Side-chain swaps in a minibinder against S-adenosylmethionine decarboxylase

A phenylalanine on a β-strand lies amid the site studied here, a sheet face edged by acidic residues on the S-adenosylmethionine decarboxylase proenzyme from Chloroflexota. The binder is a three-helix protein of 69 residues. All structures are predicted, and every effect on binding is a computed judgement of the modelled interface, not a measurement.

Target sequence: MLIVWSTELHLLVDGHSSESNLLKDADKIQDLLDQLPGLIDMVKISKPFVVEYTDGISKIDWGITGFVLIAESHISIHTFPERNYVNIDVFSCKEFDYTNVADKVAGAFRLVEYNVTVLERGIEYLNRSTDDLPVIRQSFNSSENGR

Starting binder: SYEEKIREFARKAKNYFNKFKKTGDKEYFEKFKMYMGLYLGYRSQFGLIPSNDPLVKEQRKILKEAAKI

A model of the two together, with the target as the first chain:
Amino acid sequence: MLIVWSTELHLLVDGHSSESNLLKDADKIQDLLDQLPGLIDMVKISKPFVVEYTDGISKIDWGITGFVLIAESHISIHTFPERNYVNIDVFSCKEFDYTNVADKVAGAFRLVEYNVTVLERGIEYLNRSTDDLPVIRQSFNSSENGR
Amino acid sequence: SYEEKIREFARKAKNYFNKFKKTGDKEYFEKFKMYMGLYLGYRSQFGLIPSNDPLVKEQRKILKEAAKI
């Protein structure tokens, strides 16, 4: 008997902001984590957990780390103000409009140079491919006015 | 290695969550939140710990338990 899995999407948005103060604003990050589950038609299990961190892998890795749980899924945001960089991870147990979500987070952090990567899960059991094969990987640069 | 650091964050998150459960000390819960966040973020960024690793299931269980608090 063939086991059929529903498609699970894993959206990764990572890049650089034009306004680094947004990467230090824990309250704004919490507000975004409160909003994002509704954008993907999911309900939070609890309030977002948001905290300042100073113990990253590199000595210049400090900033805000936050996450919110939604059923069998999660959303996380990790900022690196000294690198002017942010990583956002949206994992959902069902399909969602990842372009809309990517646009929302890019706007929220005023991203000017960033990548959007989408991964599908569950396919590996059917065709025995790698666990995290990308469906989409796109790079964006929003600083061009006629350039 | 980056993988070793990510696994270390996961161990610290578990240890601080357990200390919080035993003592009720909110400082341990703050440490738990920080190291869980670091684990999630760096694992997401580097992808070095696959989804079928027992660590991933263990951390998911801890997260679900913490959400009840």

That phenylalanine is the target's Phe67, met by the binder's Met36 and Leu40 in helix 2 and Leu63 in helix 3. Helix 2 runs across the sheet, while helix 1 lies beside the target loop containing Asp55 and Ile57. All swaps are in the binder, and each round is compared with the current lead, initially the starting design.

Round 1 makes K33Y in helix 2, which is predicted to diminish binding sharply. The lysine lies against the target's Phe49 and Val51, whereas the tyrosine variant cannot be placed reliably. A rigid ring may fit poorly where a slender, flexible chain does.

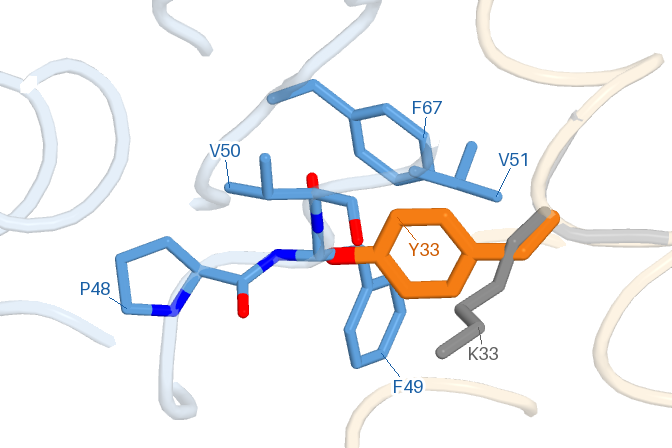
K33Y laid onto the earlier pose near the target's Phe49 and Val51, with the old side chain gray, the new one orange and target residues blue. Here and below, any dashes link polar atoms that lie close in one sampled model; the description keeps to bonds found in a majority of the models.

Round 2 makes F9Y in helix 1, and the modelled interface improves. The phenylalanine rests against the target's Gly56 and Ile57. Tyrosine still touches Ile57 and adds hydrogen bonds to the backbone of Asp55 and Ile57, so its hydroxyl probably satisfies exposed polar groups in this loop. Although the binder's backbone bonds to the target's His78 are lost, the variant becomes the current lead.

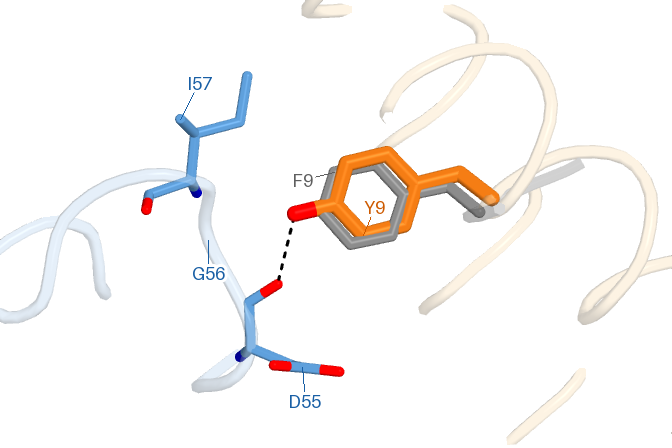
F9Y beside the target's Asp55, Gly56 and Ile57.

In round 3, K33N and Y35E in helix 2 are together predicted to diminish binding greatly, and no dependable pose emerges. Asparagine offers less hydrocarbon than lysine to the target's Phe49 and Val51. Glutamate replaces a tyrosine that hydrogen-bonds to the target's Asp55, potentially bringing like charges together. Either swap could be responsible.

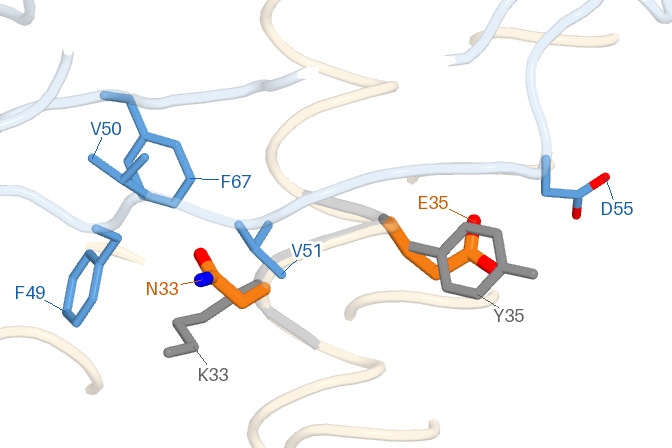
K33N and Y35E laid onto the earlier pose near the target's Phe49, Val51 and Asp55.

Round 4 makes Q45R, late in helix 2, and is predicted to boost binding. Both side chains only graze the target's Phe80, so their direct contacts do not explain the gain. Nearby, the backbone of binder Gly37 trades a hydrogen bond to the target's Thr65 for one to His78. Arg45 is carried forward.

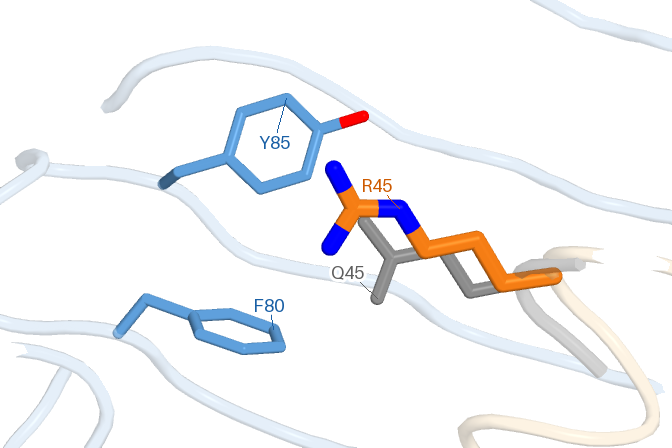
Q45R near the target's Phe80 and Tyr85.

With S44T in round 5, the modelled interface deteriorates markedly. The serine, in helix 2, hydrogen-bonds to the target's Asp89, touches Phe91 and makes a backbone hydrogen bond to Arg121. Threonine retains only a packing contact with Asp89. Its extra methyl group may prevent the hydroxyl from taking up the same position.

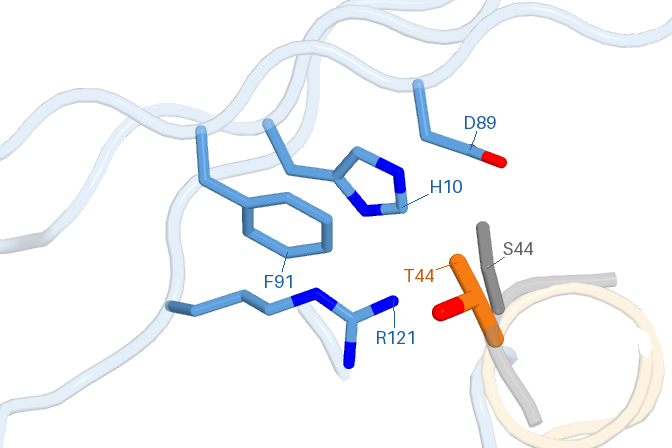
S44T among the target's His10, Asp89, Phe91 and Arg121.

Round 6 makes L40I in the middle of helix 2, and predicted binding is much diminished. Both isomers contact the target's Phe67 and His74, but the binder's Arg60 loses its hydrogen bond to the backbone of target Glu72, and binder Met34 leaves target Thr54. Branching close to the backbone may alter how the helix sits.

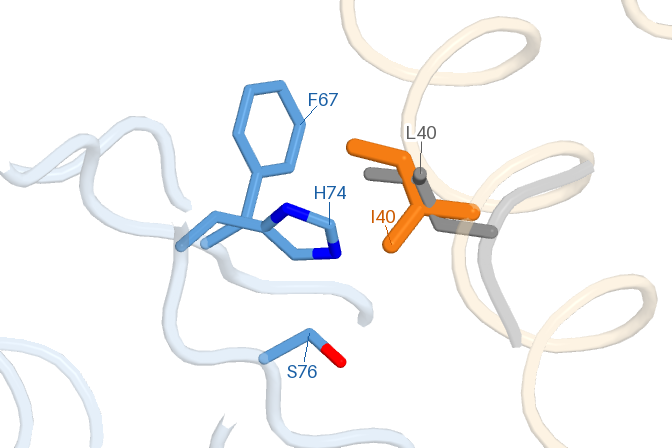
L40I beside the target's Phe67, His74 and Ser76.

Round 7 places L40Y at the same position, and the modelled interface deteriorates severely. Tyrosine keeps the target's His74 but loses Phe67, and new contacts elsewhere do not compensate. With both a larger residue and an isomer faring badly, this spot appears to select for the shape of leucine.

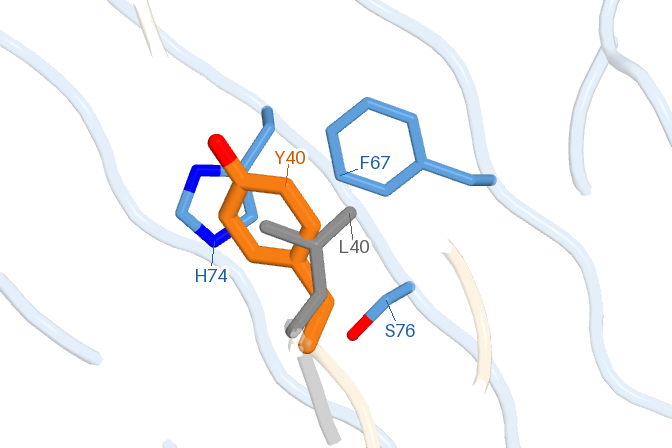
L40Y beside the target's Phe67, His74 and Ser76.

Round 8 combines F32W in helix 2 with L48A in the following loop, and the pair is predicted to boost binding. Phe32 has no persistent target contact, whereas the larger tryptophan reaches the target's Phe49 and Phe67. Binder Lys33 also gains a hydrogen bond to the backbone of target Val50. Position 48 has no lasting contact before or after. The added aromatic packing is a plausible cause, though the swaps are not separated here, and both enter the current lead.

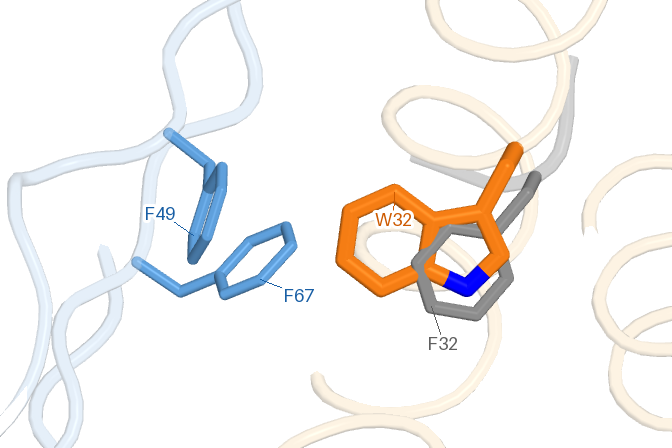
F32W with the target's Phe49 and Phe67.

Round 9 pairs M36Y in helix 2 with A66S in helix 3, and the modelled interface deteriorates substantially. Position 36 still meets the target's Phe67, while position 66 goes from brushing Phe49 to brushing Leu69. The Lys33 bond to the target backbone disappears, as does the contact of binder Ser44 with target Phe91. Tyrosine may seat the helix differently from flexible methionine, but the serine could also contribute.

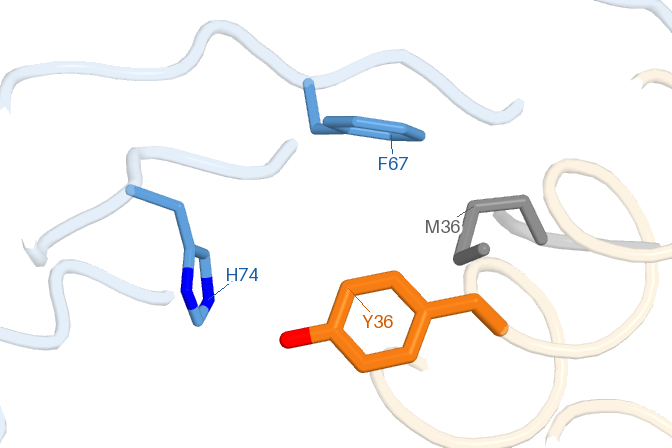
M36Y near the target's Phe67 and His74.

K12S and R60W, in round 10, leave predicted binding essentially unchanged. In helix 1, serine gives up the lysine's salt bridge to the target's Asp55. In helix 3, tryptophan replaces the arginine's salt bridge and hydrogen bond to target Glu72 with packing against Leu69, Glu72 and Ser73. The new packing may offset the lost polar bonds, or those bonds may matter little. Neither swap is kept.

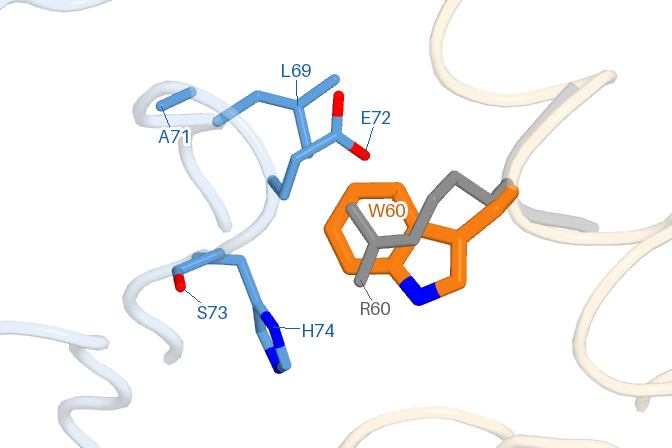
R60W beside the target's Leu69, Glu72 and Ser73.

In round 11, W32V with M36I is predicted to diminish binding steeply. Valine falls short of the target's Phe49 and Phe67, both of which the tryptophan reaches. Isoleucine keeps methionine's contact with Phe67, but the binder shifts its pose. Lost aromatic surface and new branching close to the backbone of helix 2 could each play a part.

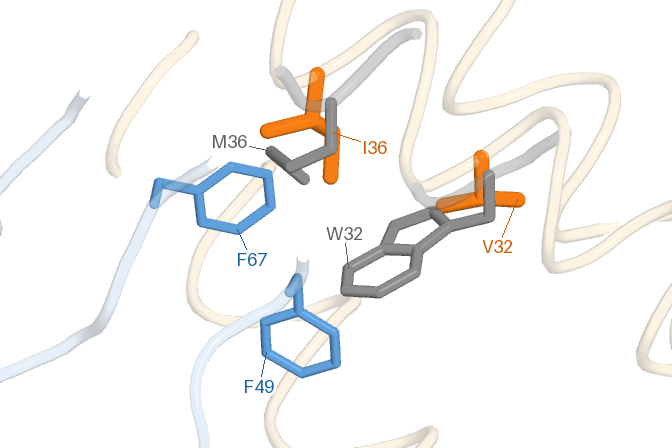
W32V and M36I near the target's Phe49 and Phe67.

Round 12 restores the original glutamine with R45Q, and the modelled interface deteriorates. In the current lead, Arg45 is far more engaged than when it first appeared. It forms salt bridges with the target's Asp14 and Asp89, hydrogen-bonds to the backbone of Ile88 and lies against Leu12 and Asn87. Glutamine merely skims Phe80 and Asn87, which suggests that this acidic patch rewards length and positive charge.

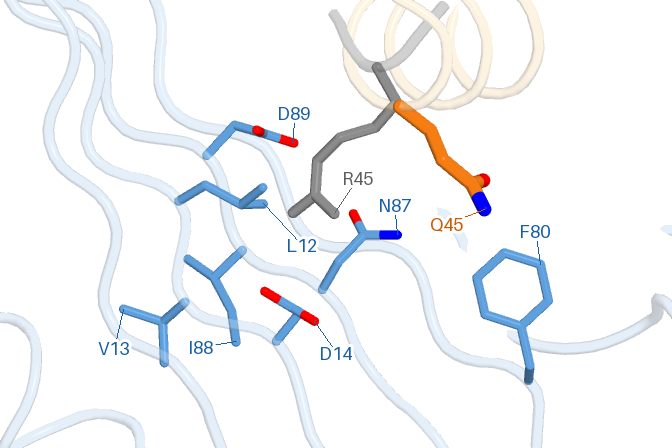
R45Q near the target's Leu12, Asp14, Asn87, Ile88 and Asp89.

Round 13 makes K33L, and a large drop in binding is predicted. The lysine both covers the target's Phe49 and Val51 and hydrogen-bonds to the Val50 backbone, while the leucine variant has no trustworthy placement. Since tyrosine fares similarly, nonpolar bulk seems insufficient, and the site probably favors a long, flexible chain with a polar tip.

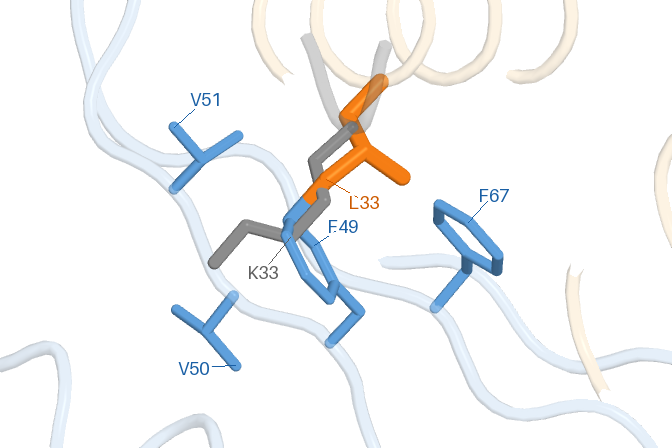
K33L laid onto the earlier pose near the target's Phe49, Val50 and Val51.

R45F, in round 14, is predicted to diminish binding. Phenylalanine settles against the target's Tyr85 and gives up the arginine's bonds to Asp14, Asp89 and the Ile88 backbone. As with glutamine, the missing charge is a likely cause, and a ring contact does not appear to replace it.

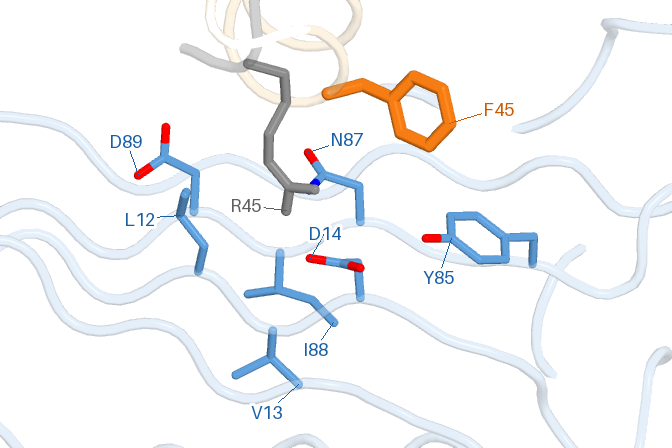
R45F near the target's Asp14, Tyr85, Ile88 and Asp89.

Round 15 makes K5V in helix 1, and the modelled interface holds steady. Valine touches the target's Ile57 as lysine does, suggesting that this contact needs only some hydrocarbon surface. The current lead keeps its lysine.

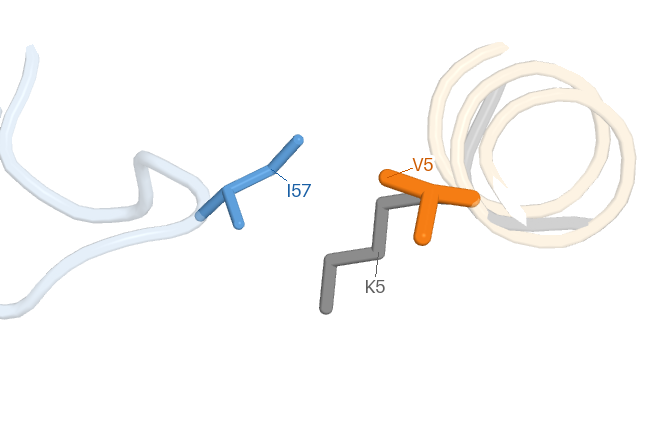
K5V against the target's Ile57.

With W32Y in round 16, the modelled interface deteriorates sharply. Tyrosine maintains neither of the tryptophan's contacts with the target's Phe49 and Phe67, and in helix 1 the binder's Tyr9 and Lys12 lose their bonds to target Asp55. This single swap supports a role for Trp32 itself, whose fused rings apparently span a gap that phenylalanine, tyrosine and valine do not.

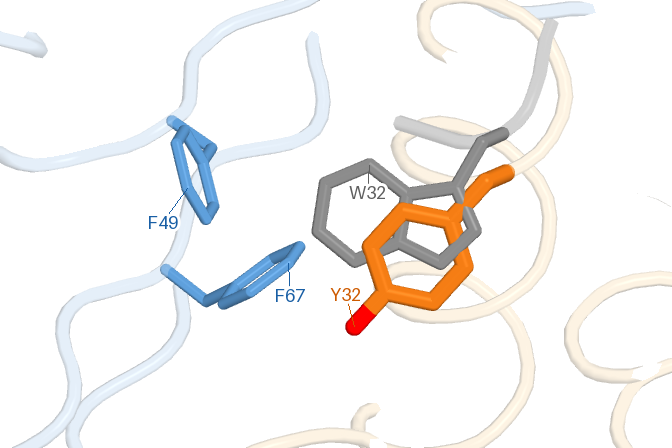
W32Y near the target's Phe49 and Phe67.

Round 17 introduces A66R and A67S near the end of helix 3, and predicted binding is heavily diminished. Ala66 lightly touches the target's Phe49 and Ala67 rests against Ser46, but the variant cannot be positioned with confidence. Added bulk or polarity may be unwelcome at this close approach, though the effect cannot be assigned to either swap.

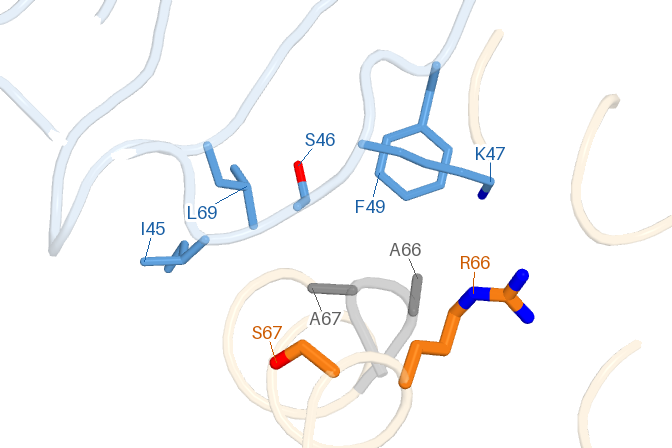
A66R and A67S laid onto the earlier pose near the target's Ser46, Phe49 and Leu69.

Round 18 combines M36L and L63I, and the modelled interface deteriorates greatly. Leu36 keeps methionine's contact with the target's Phe67, whereas Ile63 in helix 3 loses Phe67 and retains only Leu69. The Lys33 bond to the target backbone is also lost. Both swaps conserve hydrophobic character, so side-chain shape probably matters, although their shares are unresolved.

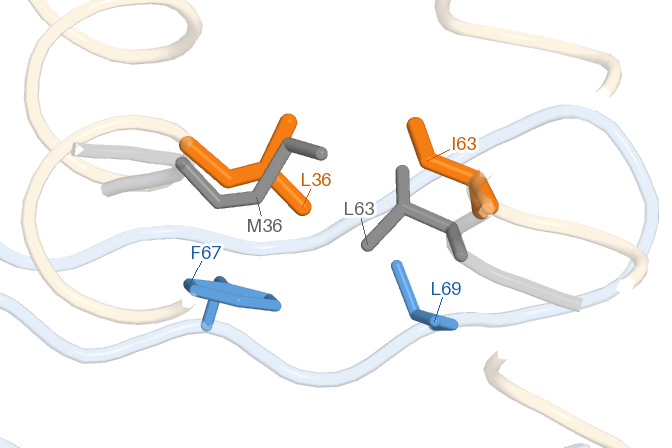
M36L and L63I beside the target's Phe67 and Leu69.

The best design overall is the round 8 variant, carrying F9Y, F32W, Q45R and L48A. Its interface is modelled with confidence, and it is predicted to bind far better than the starting design.

Final binder: SYEEKIREYARKAKNYFNKFKKTGDKEYFEKWKMYMGLYLGYRSRFGAIPSNDPLVKEQRKILKEAAKI

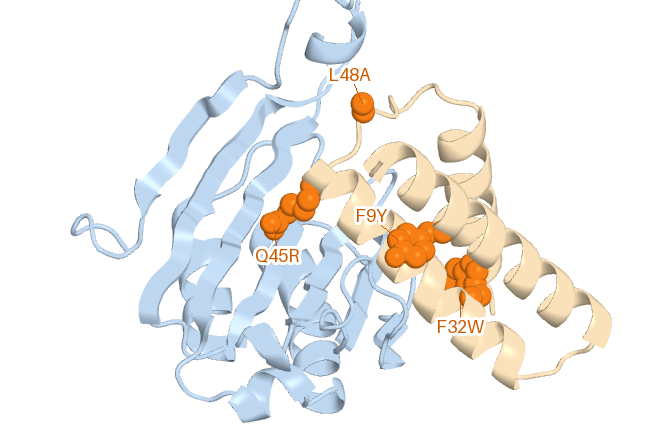
The final complex, with the target pale blue, the binder pale orange and the side chains that differ from the start as orange spheres.

The predictions favor a binder that closely covers the target's Phe49 and Phe67, with tryptophan at position 32, leucine at 40 and the long, flexible lysine at 33. They also favor retaining Met36, Leu63, Ala66 and Ala67, although these are changed only in pairs. Around this core, the preferred polar groups are a tyrosine hydroxyl at 9 for the backbone of the target's Asp55 loop, a small serine at 44 for target Asp89, and arginine at 45 for target Asp14 and Asp89. Binder position 5 looks tolerant, as do 12 and 60 when changed together. The models disfavor a smaller side chain at 32, a neutral one at 45, tyrosine or leucine at 33, tyrosine at 40, and branching next to the backbone at 40 or 44, however conservative such a swap appears.